# Shaping a minibinder for a Streptomyces dehydratase

The target is a putative pterin-4-alpha-carbinolamine dehydratase from Streptomyces.

Target sequence: MPAEPLSQKEIEDRLAELPGWSLTTDGTGTGAASGTAAAGGGAASPKLTRSYRLASHFAATAVVVHIAQVQEELNHHSELTLGYDTVSLAVSTHSAGGALTDLDFALARAVEALAAVHGAR

Starting binder: GASYELRIRVEYDDDDDDENDPSRPLLSITQDPRSGELTISAGDFEVIISNSPDPAIRKRNYRATYAALLKLKKQYNHPSIDILIERYKEAINA

Computed backbone of the complex, before any changes:
């Protein structure tokens, strides 16, 4: 079933259930609503983002492996960044023109659950 | 396809890598551009992440990854590996 873009209210409602996750735009740095997005050098859709810190490089790498497996199971992917002891995600739905959909939030919930098992902060 | 657009960026590899801590294994993550499979390497082992649409191939890859994780556990004995072992055990039995 194709994923449909969420409205601003729907995004806000779902984000309220995911403490630690944020909306991030590259162009403004603040989680701007869809209002006057045309002014700042292109209409960047916000992405759903999270950063985790792990106790070691090995633990961060294990978290990346676990996230990668979950993304394959969900058939929904993100941009993952492995730092030395950090893991960062930026999630959006490319088939919806970069908009946020329920697939993004499903992935975020699954990642938050596995991150807790790994002791990620 | 859209599945290749999964990107795993590694940010600690831009500088001088000859100063890596010898008490930690070097881990690398690569993606096969043809198959989309991810390989995570440390020393003499490789862990393959695959979700092939063919169930027989997928289960074969899960078993190979499970076996590699058991070997990795003996080398590093890290609790994060136990979490992955359990995940792949479930995937094999699903």
């Amino acid at each position: 079933m194709p994923a449909e873009p969420l409205s601003q209210k729907e995004i806000e409602d779902r984000l309220a259930e995911l403490p630690g996750w944020s909306l991030t735009t590259d162009g403004t740095g603040t989680g701007a609503a869809s209002g006057t997005a045309a002014a700042g050098g292109g209409a960047a859709s916000p992405k759903l983002t999270r950063s985790y810190r792990l106790a070691s490089h090995f633990a961060a790498t294990a978290v990346v492996v676990h996230i990668a497996q979950v993304q394959e199971e969900l058939n929904h992917h993100s941009e993952l960044t492995l730092g030395y002891d950090t893991v960062s995600l930026a999630v959006s739905t490319h088939s919806a023109g970069g908009a946020l959909t329920d697939l993004d939030f499903a992935l975020a919930r699954a990642v938050e659950a596995l991150a807790a098992v790994h002791g990620a902060r | 396809g859209a599945s290749y657009e999964l990107r795993i960026r590694v940010e600690y590899d831009d500088d001088d890598d000859d100063e890596n801590d010898p008490s930690r294994p070097l881990l690398s993550i690569t993606q096969d551009p043809r198959s989309g499979e991810l390989t995570i390497s440390a020393g003499d082992f490789e862990v393959i992440i695959s979700n092939s649409p063919d169930p027989a191939i997928r289960k074969r890859n899960y078993r190979a990854t499970y076996a590699a994780l058991l070997k990795l556990k003996k080398q590093y004995n890290h609790p994060s590996i136990d979490i992955l072992i359990e995940r792949y055990k479930e995937a094999i039995n699903a």

All structures here are computer models, and the binding effects are predicted from them rather than measured.

## The binder's helices and nearby strands

The starting binder is our first template, the design each variant must beat. Round 1 makes Pro55Arg in its second helix, where the proline has no steady contact with the target. Does the variant outperform the template? No, it is predicted to underperform. It cannot be placed confidently on the target, perhaps because the rigid proline helps shape the binder.

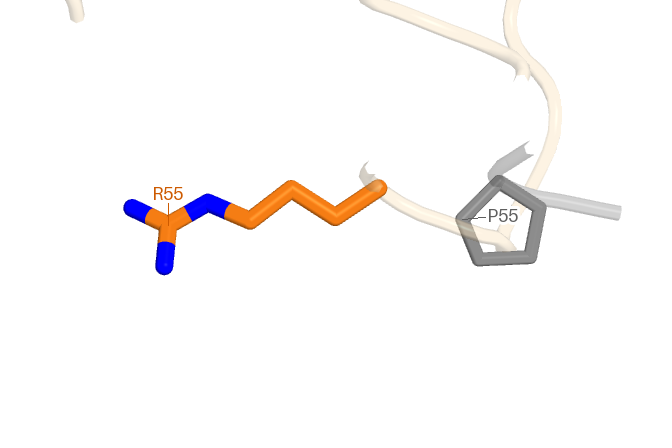
Pro55Arg, with the old side chain gray and the new one orange; target residues, blue in these close-ups, are too distant to appear. Dashes in these pictures mark polar contacts in a single prediction; the text goes by what most predictions agree on, which may be fewer bonds.

Round 2 is Asn51Gln + Leu84Phe. Asn51 rests on target Glu72, and Leu84 on target Ala62, Val65 and His66. Is binding predicted to strengthen or weaken? To weaken greatly. No reliable pose emerges. A phenylalanine may crowd this helical surface, though either substitution could be responsible.

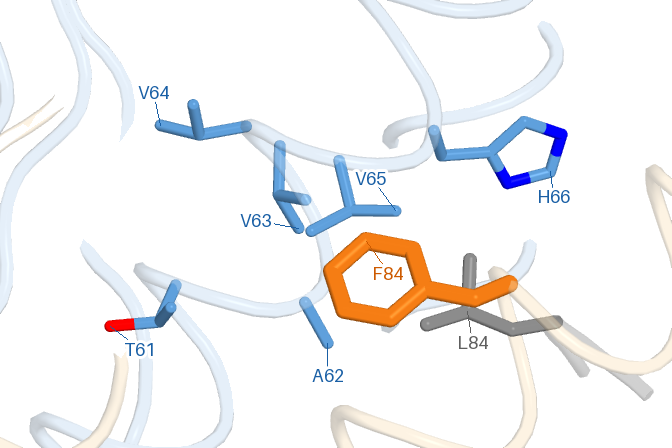
Leu84Phe laid onto the earlier pose, beside target Ala62, Val65 and His66.

Round 3 is Leu38Asp + Ile83Val. Leu38 grazes target Ala68, while Ile83 lies against target Val117 and His118. Is the predicted binding tighter, looser or the same? Looser. The pose is uncertain; a charge in a hydrophobic strand position and a shorter side chain at 83 could each cost packing.

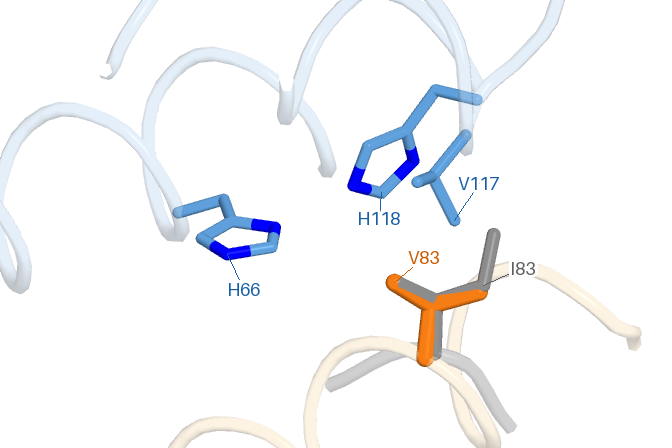
Ile83Val near target His66, Val117 and His118.

Round 4 is Ser50Thr + Ile83Asn. Ser50 has no steady target contact, and Ile83 meets target Val117 and His118. Does this pair beat the template? No, it is predicted to fall far behind. Without a trustworthy pose, we can only suspect that polar asparagine suits this patch poorly.

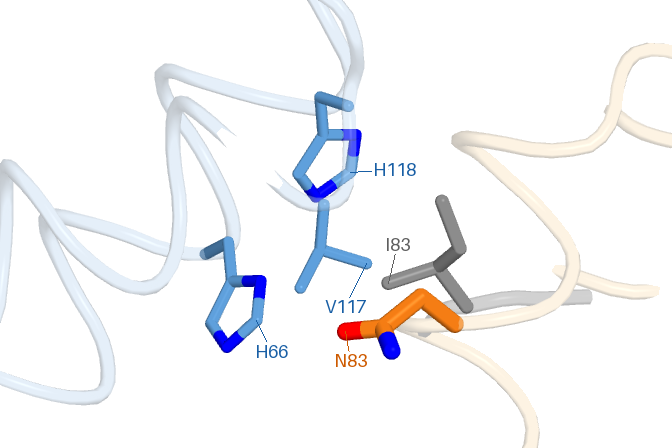
Ile83Asn near target His66, Val117 and His118.

Round 5 is Leu6Pro + Asn20Ala + Arg87Tyr. Leu6 brushes target Gln71 and His77, Asn20 has no steady partner, and Arg87 lies on target His66 and forms a salt bridge with Glu73. Should binding strengthen or weaken? It is predicted to strengthen greatly, making this the template.

Pro6 now sits on target His77, Tyr87 covers target His66 and Gln69, and Ala20 stays free. Binder Tyr12 also reaches target Gly83. A stiffer loop and a broad aromatic face may outweigh the lost salt bridge, but the credit cannot be divided.

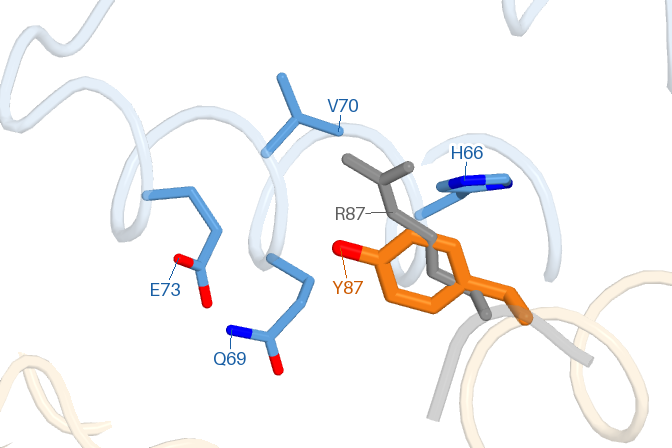
Arg87Tyr among target His66, Gln69, Val70 and Glu73.

## Around target His57 and Phe58

Round 6 is His78Asp. The histidine hydrogen-bonds to target Ser56 and leans on Phe58 and Ala59. Tighter, looser or the same? Tighter, the prediction says, and this becomes the template.

Asp78 keeps only the contact with target Phe58. Elsewhere, binder Leu26 gains target His57 and Tyr84, and Leu27 gains a backbone hydrogen bond to His57, although Arg7 loses its backbone bond to target Leu80. Aspartate often stabilizes the start of a helix, so it may help by organizing the binder's third helix.

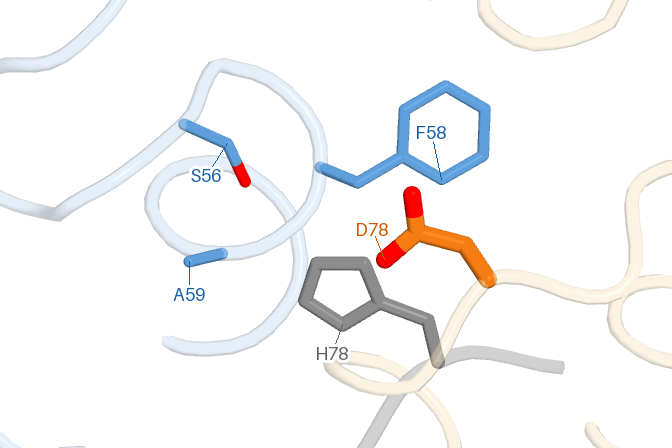
His78Asp beside target Ser56, Phe58 and Ala59.

Round 7 is Arg9Tyr + Leu27Phe + Ile83Leu. Arg9 pairs its backbone with target Leu80 and Leu82 and touches Thr81. Leu27 meets target His57, Phe58 and Thr61, and Ile83 meets target Val117 and His118. Does the variant outperform the template? No, it is predicted to do far worse.

Each new residue keeps those partners, and Tyr9 adds target Glu79. Binder Ser80 loses target Ser56 and Phe58, but the contacts hardly explain so large a drop.

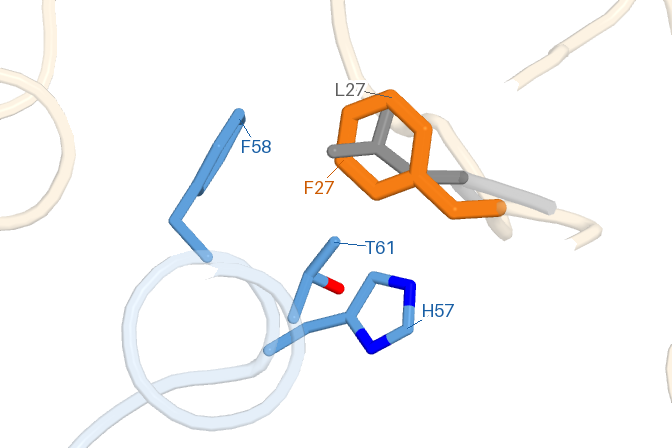
Leu27Phe against target His57, Phe58 and Thr61.

Round 8 is Ala2Ser + Ser80His + Tyr87Arg. Ala2 has no steady partner, Ser80 hydrogen-bonds to target Ser56 and touches Phe58 and Ala59, and Tyr87 rests on target His66. Is binding expected to strengthen or weaken? To weaken.

Ser2 stays free, His80 trades target Ser56 and Phe58 for His118, and Arg87 regains its salt bridge to target Glu73. Binder Leu38 loses target Val65 and Ala68, so the new polar bonds may not repay the lost packing.

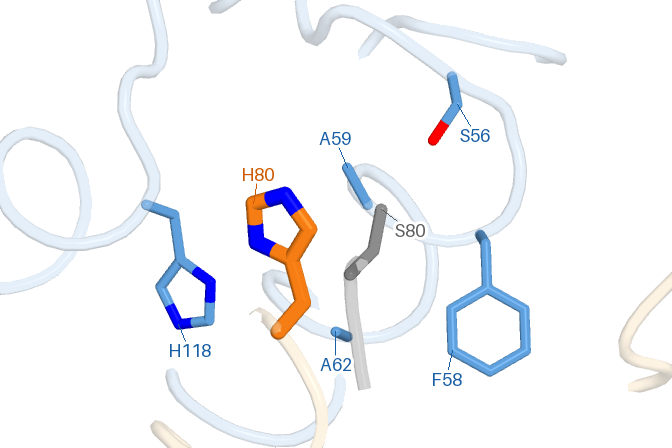
Ser80His near target Ser56, Phe58, Ala59 and His118.

Round 9 is Ala91Arg, at a third-helix position with no steady target contact. What is the predicted verdict on binding? Looser. Arg91 forms a salt bridge with target Glu73, but the pose shifts, and binder Pro25 and Leu26 lose target Phe58, His57 and Tyr84. A gain at one edge apparently costs packing at another.

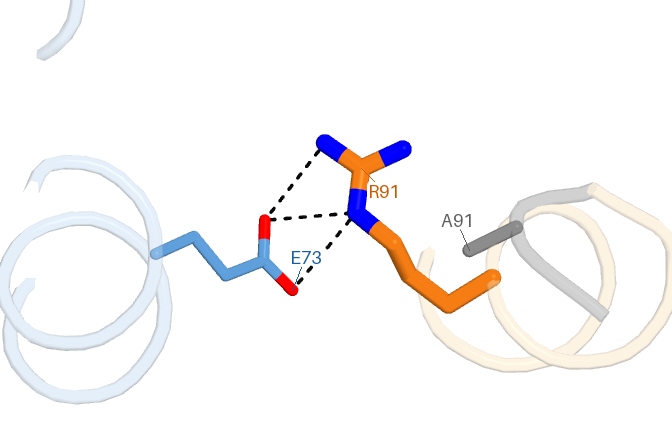
Ala91Arg near target Glu73, with the old binder laid onto the new pose.

Round 10 is Leu26Ile + Leu27Arg. Leu26 lies on target His57 and Tyr84; Leu27 bonds through its backbone to target His57 and packs against it, Phe58 and Thr61. Does this pair beat the template? No, its predicted binding is far poorer.

Ile26 takes over the backbone bond and the contact with target Thr61, while Arg27 holds nothing steadily. The loop seems to slip, plausibly because a charged side chain suits the hydrophobic site poorly.

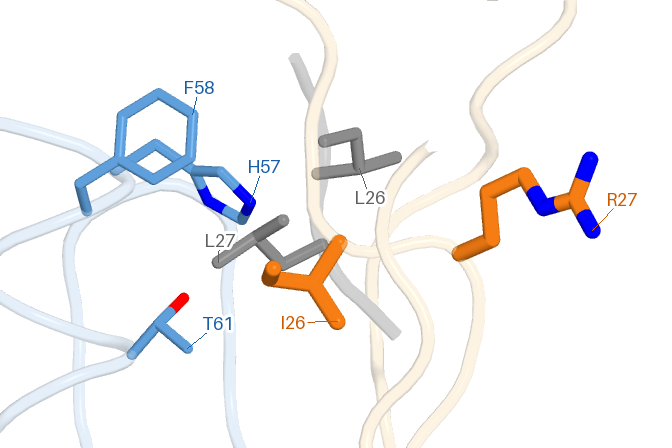
Leu26Ile + Leu27Arg near target His57, Phe58 and Thr61, with the old binder laid onto the new pose.

Round 11 is Pro6Leu + Asp78His, restoring two starting residues. In the current template, Pro6 has no steady partner and Asp78 touches target Phe58. Will predicted binding strengthen or weaken? It weakens sharply.

Leu6 is likewise free and His78 still touches target Phe58, but binder Asp16 and Leu26 lose target Tyr84. This fits round 6, where position 78 seemed to influence packing elsewhere, though losing the proline may matter too.

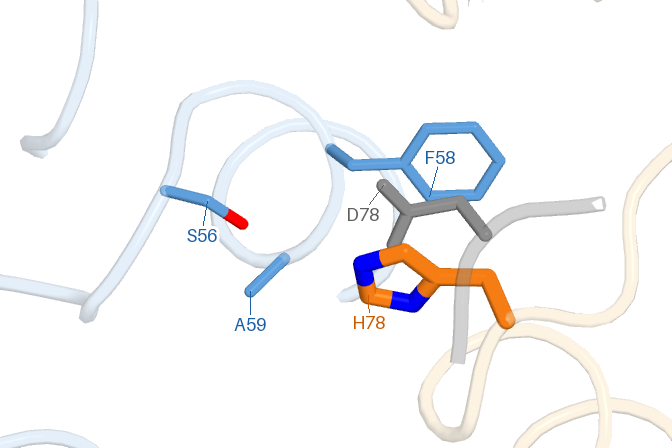
Asp78His beside target Ser56, Phe58 and Ala59.

## The target's helix face and strand edge

Round 12 is Ile29Thr + Ile49Glu + Asp78Ala. Ile29 skims target Val64, Val65 and Leu82, Ile49 rests on target Val65, and Asp78 on target Phe58. Tighter, looser or the same? Much looser, by prediction.

Thr29 has no steady contact, Glu49 moves to target Ala68 and Gln69, bonding to the latter's backbone, and Ala78 stays on target Phe58. Poorer hydrophobic cover and the missing aspartate are both plausible causes.

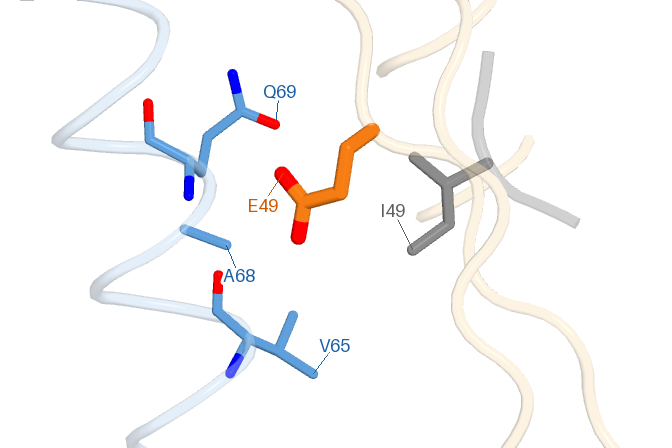
Ile49Glu near target Val65, Ala68 and Gln69, with the old binder laid onto the new pose.

Round 13 is Arg7Pro. Arg7 forms a salt bridge with target Glu72 and both packs against and hydrogen-bonds to His77. Does proline outperform it? No, it is predicted to underperform. Pro7 merely grazes target Leu80, and losing the arginine's polar bonds is the likely cost.

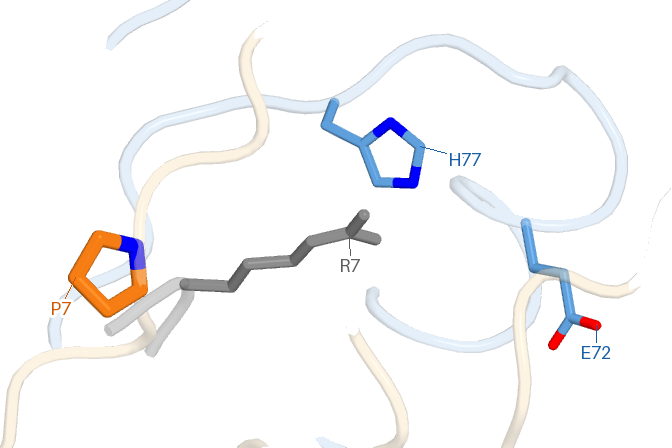
Arg7Pro beside target Glu72 and His77.

Round 14 is Arg7His + Glu11Met + Tyr88Phe. Arg7 holds target Glu72 and His77, Glu11 touches target Thr81 and pairs with the Leu82 backbone, and Tyr88 lies on and hydrogen-bonds to target Gln69. Is binding predicted to strengthen or weaken? To weaken greatly.

Met11 keeps the same contacts. His7 stays on target His77 and gains a backbone bond to Leu80, but lacks the salt bridge. Phe88 has no hydroxyl to offer target Gln69. Either loss could contribute.

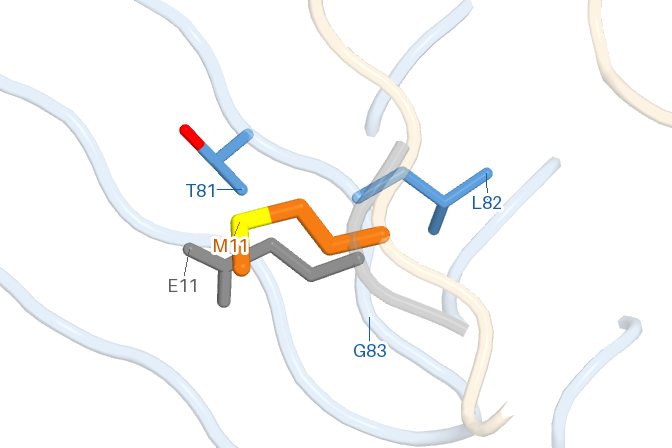
Glu11Met alongside target Thr81, Leu82 and Gly83.

Round 15 is Val10Gln + Asp78His + Tyr88Leu. Val10 lightly touches target Leu82, Asp78 meets target Phe58, and Tyr88 bonds to target Gln69. What is the predicted verdict? Far looser. No dependable pose shows why, although histidine at 78 was already disfavored on its own.

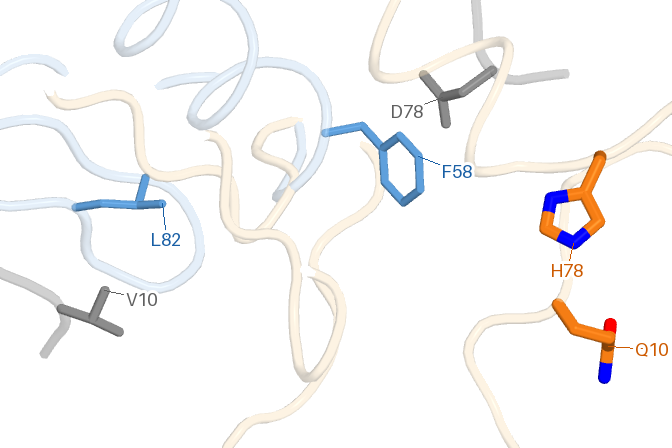
Asp78His + Val10Gln laid onto the earlier pose, near target Phe58 and Leu82.

Round 16 is Leu26Phe + Gln31Met + Leu84Met. Leu26 rests on target His57 and Tyr84, Gln31 brushes target Ala68 and Glu72, and Leu84 sits among target Ala62, Val65, His66 and His118. Does the variant beat the template? No, it is predicted to trail far behind.

Met84 keeps its partners, but Phe26 and Met31 have no steady ones, and binder Leu27 loses target His57. The larger ring may unseat that loop.

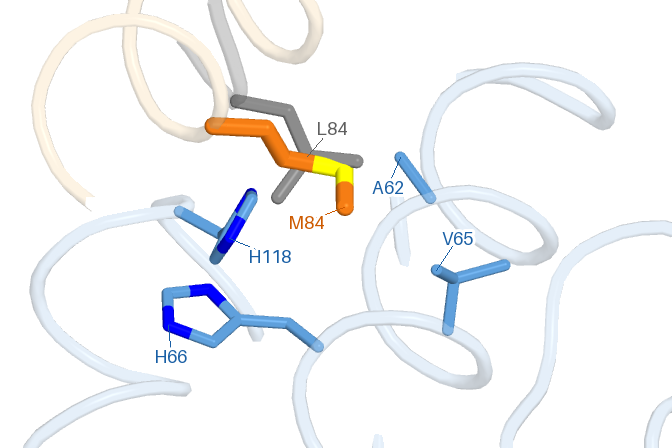
Leu84Met among target Ala62, Val65, His66 and His118.

Round 17 is Glu5Arg + Glu11Asp. Glu5 has no steady partner, while Glu11 touches target Thr81 and pairs with the Leu82 backbone. Is binding expected to strengthen or weaken? To strengthen, giving a new template.

Arg5 forms a salt bridge with target Glu72 and lies on His77, and Asp11 keeps just the backbone bond. Binder Ser3, Tyr4 and Pro6 gain target Asn75, His77 and Ser78, respectively. The charge reversal probably anchors this end of the chain, though it is not tested alone.

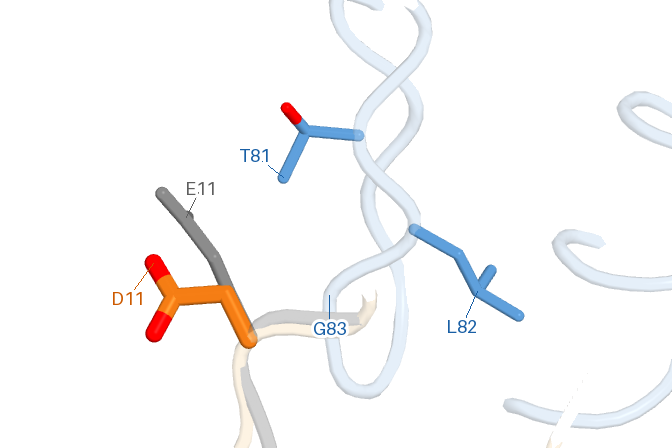
Glu11Asp alongside target Thr81, Leu82 and Gly83.

Round 18 is Asp11Pro, where the aspartate's backbone bonds to target Leu82. Tighter, looser or the same? Predicted binding is much looser. Pro11 touches target Thr81, but the backbone bond disappears, and binder Ser3 and Arg5 lose their partners. Proline lacks an amide hydrogen, which likely disrupts strand pairing.

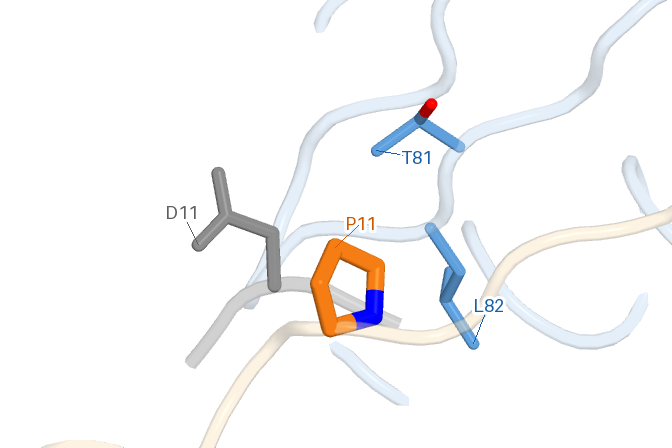
Asp11Pro beside target Thr81 and Leu82.

## What the target wants

The best design comes from round 17 and carries Glu5Arg + Leu6Pro + Glu11Asp + Asn20Ala + His78Asp + Arg87Tyr. Its modelled interface is confident, and it is predicted to bind far better than the starting binder.

Final binder: GASYRPRIRVDYDDDDDDEADPSRPLLSITQDPRSGELTISAGDFEVIISNSPDPAIRKRNYRATYAALLKLKKQYNDPSIDILIEYYKEAINA

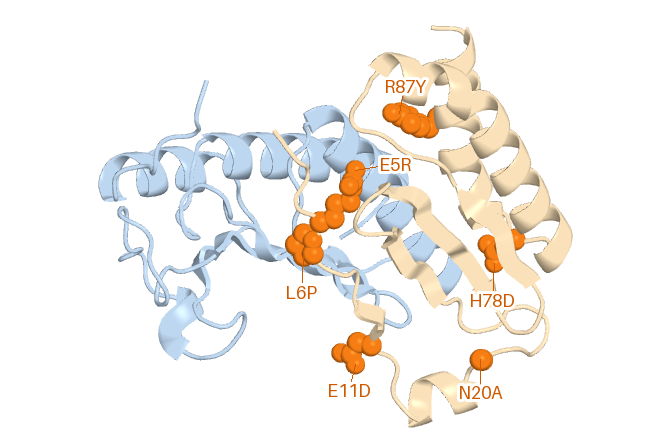
The final complex, with the target pale blue, the binder pale orange and the side chains that differ from the start as orange spheres.

The predictions favor an unbroken strand at binder positions 9 to 11, paired with target Leu80 and Leu82. Just before it, they favor an arginine that reaches target Glu72 and His77, supplied first by position 7 and finally by position 5.

Around target His57 and Phe58, the favored arrangement has leucines at binder 26 and 27, aspartate at 78 and a small serine at 80. Along the target helix, it has aliphatic side chains at binder 29, 38, 49 and 84, with Ile83 reaching target His118. Tyrosines at 87 and 88 combine packing with hydrogen bonds to target Glu73 and Gln69. Many of these preferences come from grouped substitutions and remain tentative.

The predictions argue against proline at binder 7 or 11, arginine at 55, and probably charges or bulky rings in place of the aliphatic contacts. They also disfavor a salt bridge, like that from Arg91, that comes at the expense of packing elsewhere.